Substitutions in a nanobody against a type I restriction enzyme R subunit

The target sequence, from the R subunit of a Fibrobacteraceae type I restriction enzyme: MTKLDEILTANNFSNHDLVEMLPVNLNHKMVQKARLGKKPVPKHTQDLILQALNKLLLQNAAEVEGKVAKQYKRVEVFGNDEVASA

The starting binder, a nanobody: EVQLVESGGGLVQPGGSLTLSCAASGSTISSLVMAWYRQAPGKKRELVAGIWINGSLLYMDSVKGRFTISRDNAKNSVYLQMNSLRAEDTAVYYCTAVDNDPGTSDPKQYWGQGTLVTVSS

A model of the two together, with the target as the first chain:
Amino acid sequence: MTKLDEILTANNFSNHDLVEMLPVNLNHKMVQKARLGKKPVPKHTQDLILQALNKLLLQNAAEVEGKVAKQYKRVEVFGNDEVASA
Amino acid sequence: EVQLVESGGGLVQPGGSLTLSCAASGSTISSLVMAWYRQAPGKKRELVAGIWINGSLLYMDSVKGRFTISRDNAKNSVYLQMNSLRAEDTAVYYCTAVDNDPGTSDPKQYWGQGTLVTVSS
């Protein structure tokens, strides 16, 4: 399980929920591929997904009493590119 | 603990402008993600705008181009400049701060008590 998949599952977010945050730039296939993690996610796609995720978390905290809108960094979701060689 | 105090709400005519302020104490806002939410009567609370630690900005589509979020680290304050106000912008506006302390399992989020903005002729 990728970290992205874990985060979305734990928050009960669907691919659609994420796509709706950036509907011009994201689609269901991009999100699903990133959740499965069979291939490296391009850096531009990582940025889009991270932006959408953090936006969705902020929005969800408004709708769910007591929910904290944790804001993720790229490394927390997709790892550190510099560590990939180790 | 972080404390947030909003101010600047009031009555304004459609097409008018207001500036909301959020003064923070208990921590420096340079290490926090800051955001504005609003709740209109009979509606769910909704995100308006956010500003990340690195200065990246977010606006919901309903306010994009009309509202500007900014922060002044020296004054430990966040602002929401609201222009071209419409009746549907009528709401209580809340400032919030998210503390994502690295290495903790329990990030914290803080809320102000809100400031009322009424857009009416």

The site combines a helical stretch of the target, including Q51, N54, K55, L58, A61 and A62, with the following loop, including V68 through Q71. At the start, binder Y37, L47 and W52 gather around target L58, binder L58 and M60 lie against target K55, and binder V33 and CDR3 meet the loop. Numbering is sequential along each chain, with no antibody scheme applied. All structures and binding effects here are model predictions, not experimental findings.

The W52→F variant is predicted to enhance affinity. In CDR2, the tryptophan lies against target N54, L58 and Q71 and hydrogen-bonds to Q71. Phenylalanine gives up that bond but keeps those neighbors and adds K55, while binder V33 and A35 now reach target L58. The smaller ring may let the surfaces settle closer. This becomes the working design.

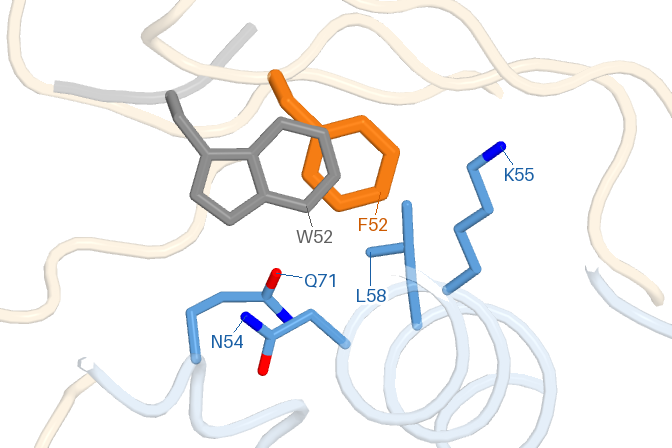
W52→F beside target N54, K55, L58 and Q71, with the old side chain gray, the new one orange and target residues blue. Throughout, dashed lines are the polar contacts of just the one model drawn; only those that persist from model to model count as bonds in the text.

V98→Y versus the working design: much weaker in the model. This CDR3 valine rests on target A69, and with tyrosine the binder cannot be placed reliably. A large ring may not fit where the compact valine does, so V98 stays.

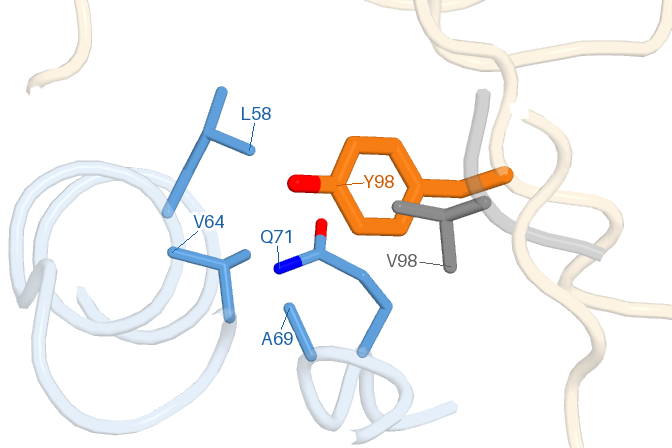
V98→Y with target L58, V64, A69 and Q71.

With G50→V and F52→D in CDR2, predicted affinity falls. Valine reaches target L58, which glycine only grazes, but aspartate keeps none of the ring's contacts. Binder V33 and A35 also leave target L58, and binder R45 loses a hydrogen bond to the backbone of target A62. A short, charged side chain seems a poor cover for this patch, though either substitution could be responsible.

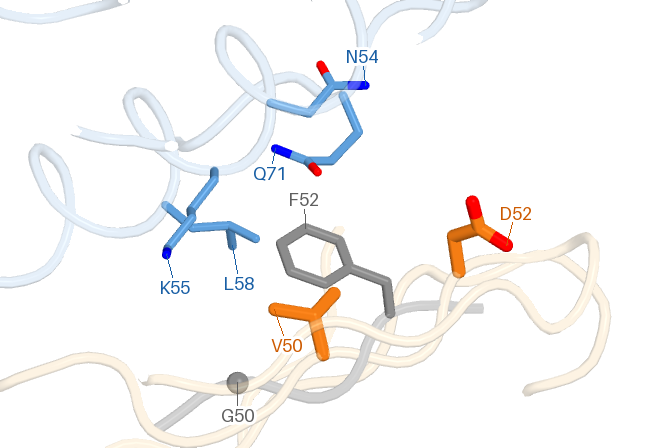
G50→V and F52→D with target N54, K55, L58 and Q71.

Modeling suggests that, upon F52→Y and N100→I, the binder loses a great deal of affinity. No dependable complex emerges. Isoleucine cannot make the side-chain hydrogen bond that N100 in CDR3 offers the backbone of target Q71, and tyrosine brings a hydroxyl into a packed area. Either might matter, and neither is kept.

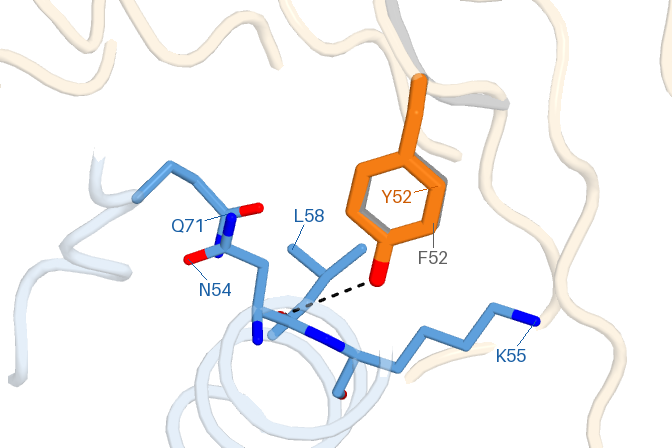
F52→Y with target N54, K55, L58 and Q71.

The V33→A and A35→R variant is predicted to reduce affinity sharply. Both CDR1 residues touch target L58 in the working design, and V33 also meets target Q71. The variant's placement is uncertain, but trimming one nonpolar side chain and putting a long, charged one beside a leucine plausibly spoils the fit.

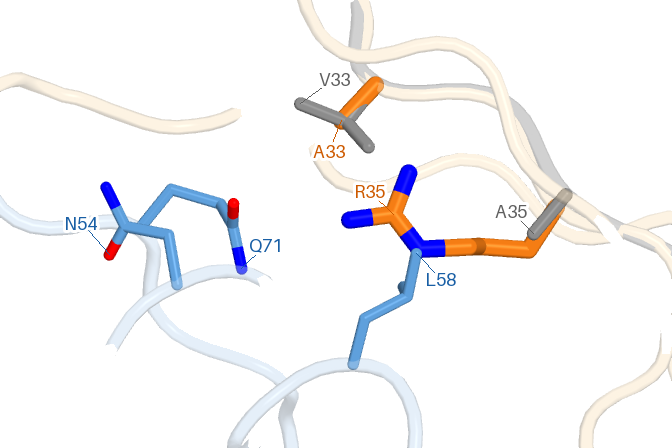
V33→A and A35→R laid onto the earlier design's pose, with target N54, L58 and Q71.

Binder L58→F plus K108→A versus the working design: stronger, by prediction. The CDR2 leucine touches only target K55, whereas phenylalanine spans target K55 and L58, and binder M60 regains K55. A flat ring suits both leucine and the hydrocarbon stem of lysine. Binder V33 and A35 lose target L58, and the R45 hydrogen bond goes too. Position 108 in CDR3 only brushes target V68 either way, so the ring is the likelier cause, though it is not isolated here. Both substitutions carry forward.

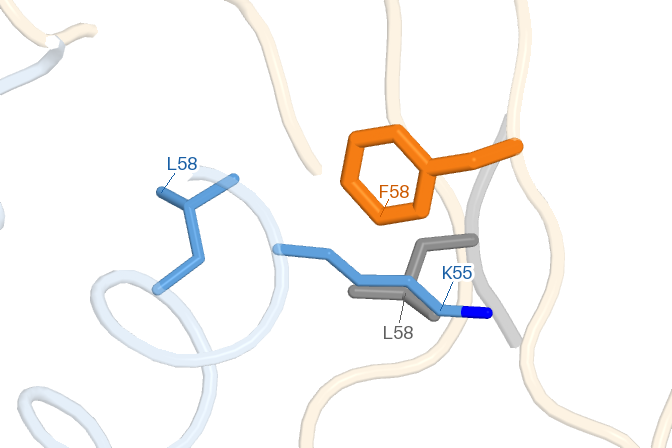
Binder L58→F with target K55 and L58.

When the binder takes V33→K and N100→S, its computed affinity falls steeply. Both original residues contact target Q71, and the variant finds no convincing pose. Lysine adds length and charge beside that glutamine, while serine may be too short to reach its backbone.

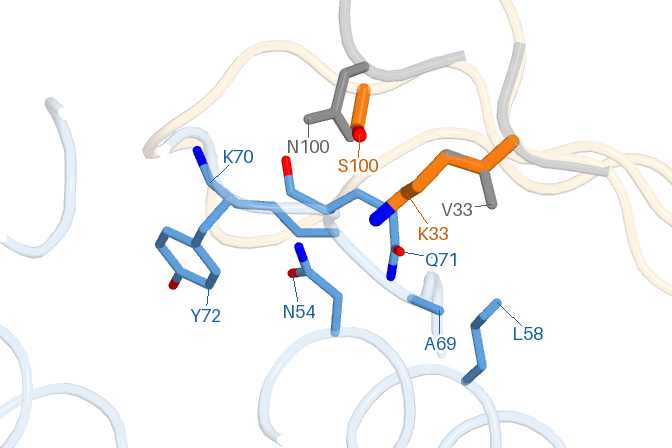
V33→K and N100→S laid onto the earlier design's pose, with target N54, L58 and A69 through Y72.

Modeling suggests that F58→A costs the binder affinity. Alanine still touches target K55 but not target L58, and binder M60 and V98 lose target K55 and Q71, respectively. Binder V33 and F52 pick up target L58, evidently without making up the difference. This single substitution supports a role for the large ring, which stays.

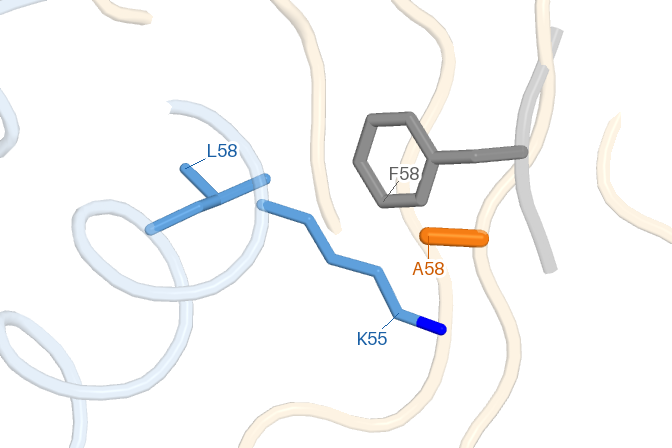
F58→A with target K55 and L58.

The Y59→T and Q109→M variant is affinity-enhancing in the model. In CDR3, glutamine lies on target V68 and hydrogen-bonds to the backbone of A69. Methionine drops the bond and spans target A61 and V68, nonpolar partners that suit its flexible, greasy chain. In CDR2, position 59 loses its backbone hydrogen bond to target K55 and now scarcely meets it. Better packing may outweigh the lost bonds, and both substitutions join the working design.

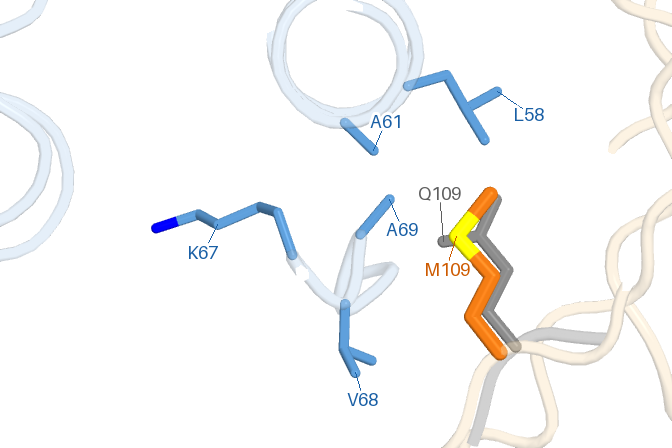
Q109→M with target L58, A61, K67, V68 and A69.

S56→M plus V98→L versus the working design: predicted to be weaker. Position 56 in CDR2 only skims target Q51 before and after. Leucine keeps valine's contacts with target A69 and Q71, but binder P107 comes off target K70. Extra bulk at 98 may shift CDR3, which would fit the tyrosine result, although the methionine could contribute.

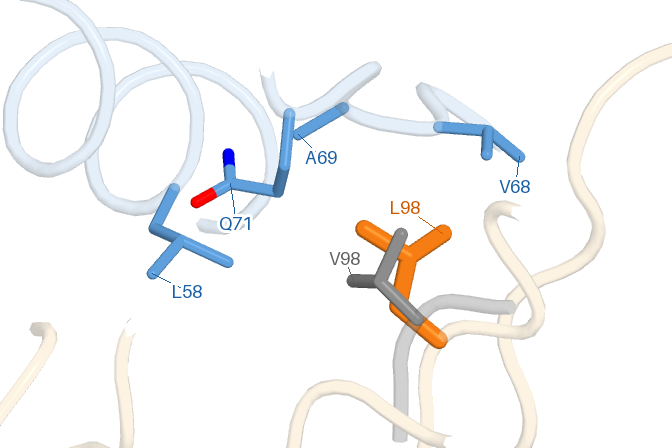
V98→L with target L58, V68, A69 and Q71.

With V33→S and F58→E, expected affinity falls. Serine still meets target Q71. Glutamate lies against target Q51, hydrogen-bonds to it and forms a salt bridge with K55, but leaves target L58, which binder F52 picks up. Polar contacts must compete with water, and these may not repay the nonpolar surface removed at the two positions.

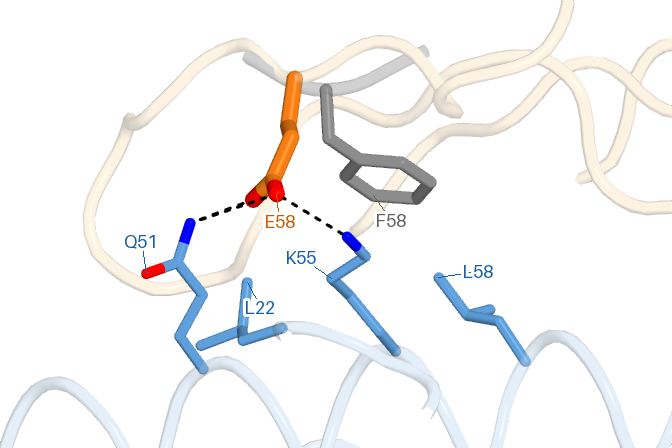
F58→E with target L22, Q51, K55 and L58.

Modeling suggests that, upon V33→R and F52→H, the binder loses much of its affinity. Arginine still touches target Q71, histidine keeps target Q51 and K55 but loses N54, and binder P107 gains target V68. These modest changes do not explain so large a drop.

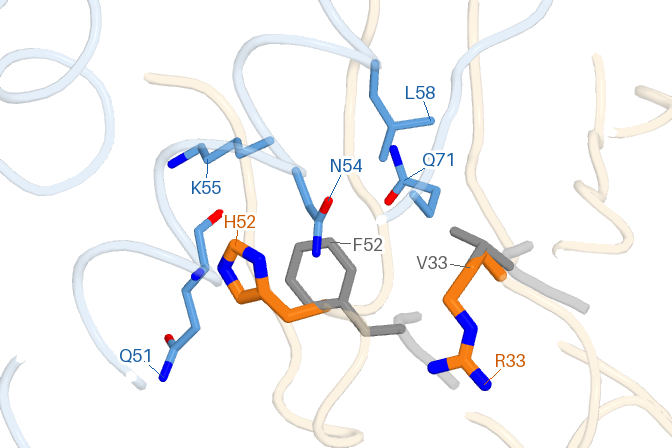
V33→R and F52→H with target Q51, N54, K55, L58 and Q71.

The T59→D variant is predicted to be roughly affinity-neutral. Both residues only graze target K55, and no salt bridge appears despite the opposite charges. The working design keeps threonine.

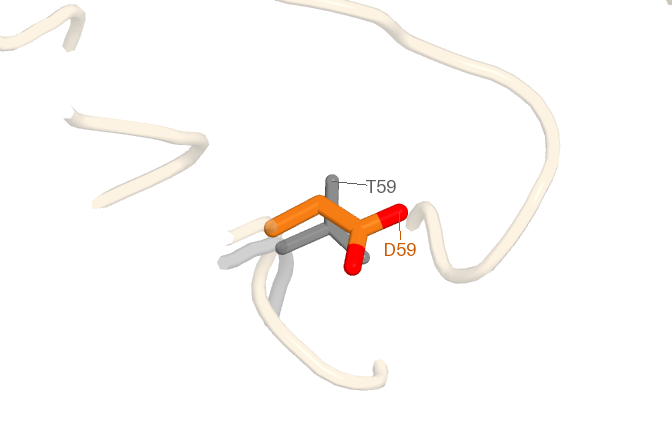
T59→D, with no target residue close enough to draw.

T104→G versus the working design: about equivalent in the model. Neither residue at this CDR3 position makes lasting contact with the target, so there is probably little to gain or lose. T104 remains.

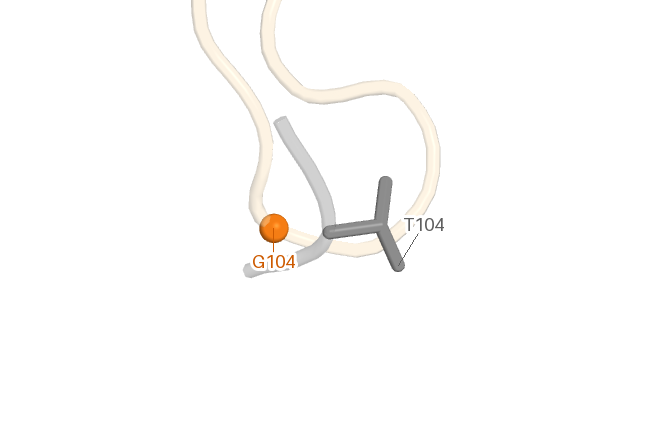
T104→G, with no target residue near enough to show.

When the binder takes F52→T and N100→Y, predicted affinity holds about steady. Phenylalanine lies against target Q51, N54 and K55, whereas threonine just brushes Q51. Tyrosine loses the hydrogen bond to the target Q71 backbone but stays against that residue and extends to K73. A gain on the loop may offset a loss on the helix. The pair is not adopted.

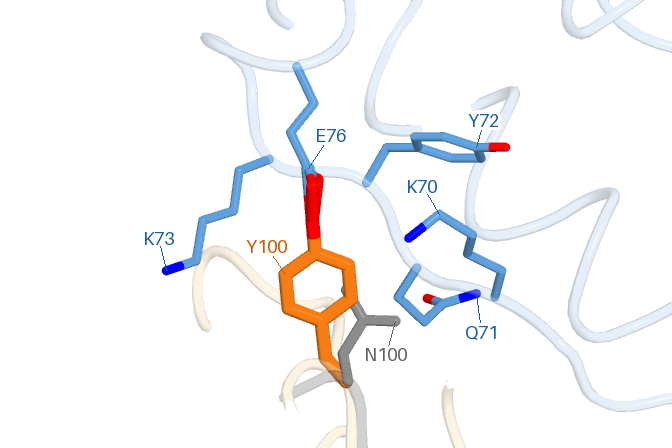
N100→Y with target K70, Q71, Y72, K73 and E76.

Modeling suggests that F52→T with S56→R lowers affinity. Arginine now rests on target Q51, but threonine has no stable contact to replace those of the ring. This fits the idea that Y100 compensates for T52 in the previous variant, although arginine may carry its own cost.

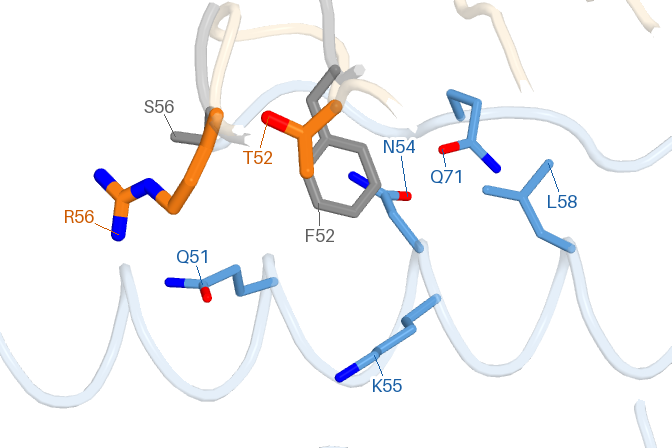
F52→T and S56→R with target Q51, N54, K55, L58 and Q71.

The V33→E and F52→H variant is computed to be about affinity-neutral, and is not kept. Glutamate touches target Q71 as valine does, and histidine again holds target Q51 and K55 without N54. The same histidine fares far worse alongside R33, so that difference traces to position 33. The lysine-rich site may tolerate negative charge better than positive, or arginine may simply be too long.

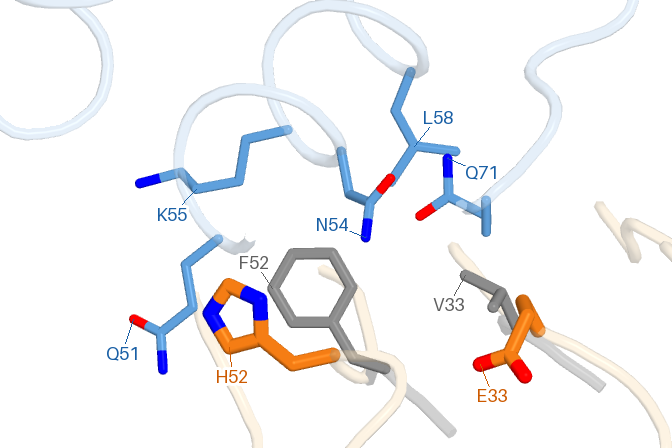
V33→E and F52→H with target Q51, N54, K55, L58 and Q71.

With binder N54→D and M109→Q, modeled affinity falls. Position 54 in CDR2 makes no persistent contact in either form. Glutamine restores the hydrogen bond to the target A69 backbone but gives up A61, while binder V98 loses target Q71 and binder R45 gains target A62. This again points toward methionine at 109, though the added charge at 54 could play a part.

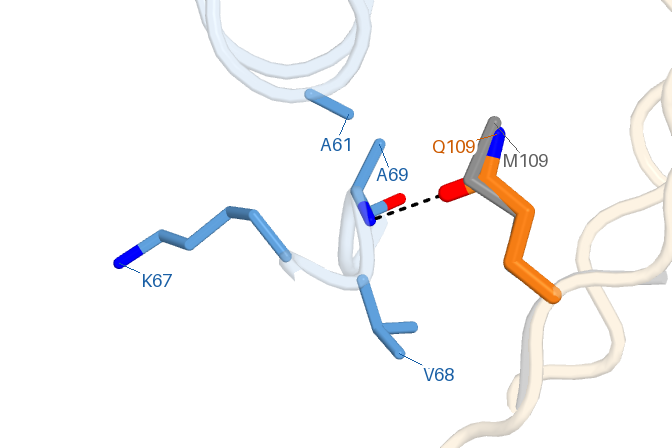
M109→Q with target A61, K67, V68 and A69.

The best design carries W52→F, L58→F, Y59→T, K108→A and Q109→M. It has a confidently modeled interface and is predicted to bind far better than the start.

Its sequence: EVQLVESGGGLVQPGGSLTLSCAASGSTISSLVMAWYRQAPGKKRELVAGIFINGSLFTMDSVKGRFTISRDNAKNSVYLQMNSLRAEDTAVYYCTAVDNDPGTSDPAMYWGQGTLVTVSS

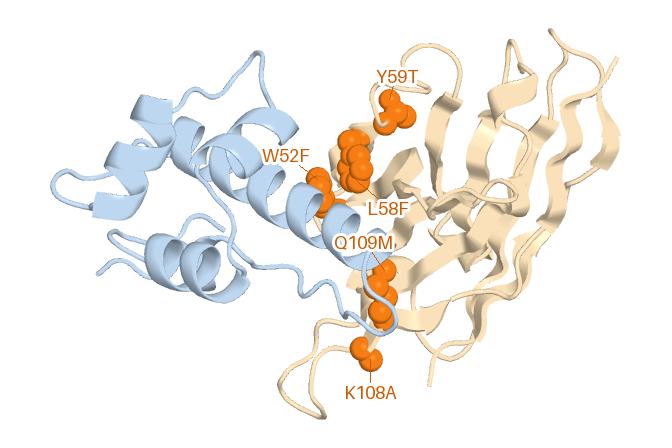
The whole final complex, with the target pale blue, the binder pale orange and side chains that differ from the start as orange spheres.

Against this target, the predictions favor nonpolar cover along the helix. Binder F52 lies on target Q51, N54 and K55, binder F58 spans target K55 and L58, and binder M109 bridges target A61 and V68. Framework Y37, L47 and M60 complete that surface, with Y37 hydrogen-bonding to the target L58 backbone, though none of them is varied. On the loop side, the predictions favor compact valines at binder 33 and 98, with P107 on target K70 and N100 bonded to the target Q71 backbone.

They disfavor extra bulk at binder 98 and loss of the ring at 58. Variants with a positive charge at 33 or 35 all fare very poorly, though each carries a second substitution. Position 52 accepts histidine or threonine only with certain partners, while T59→D and T104→G make little difference. An added hydrogen bond or salt bridge is no assurance of progress here, since the designs predicted to bind best give up polar contacts for well-fitted hydrophobic ones.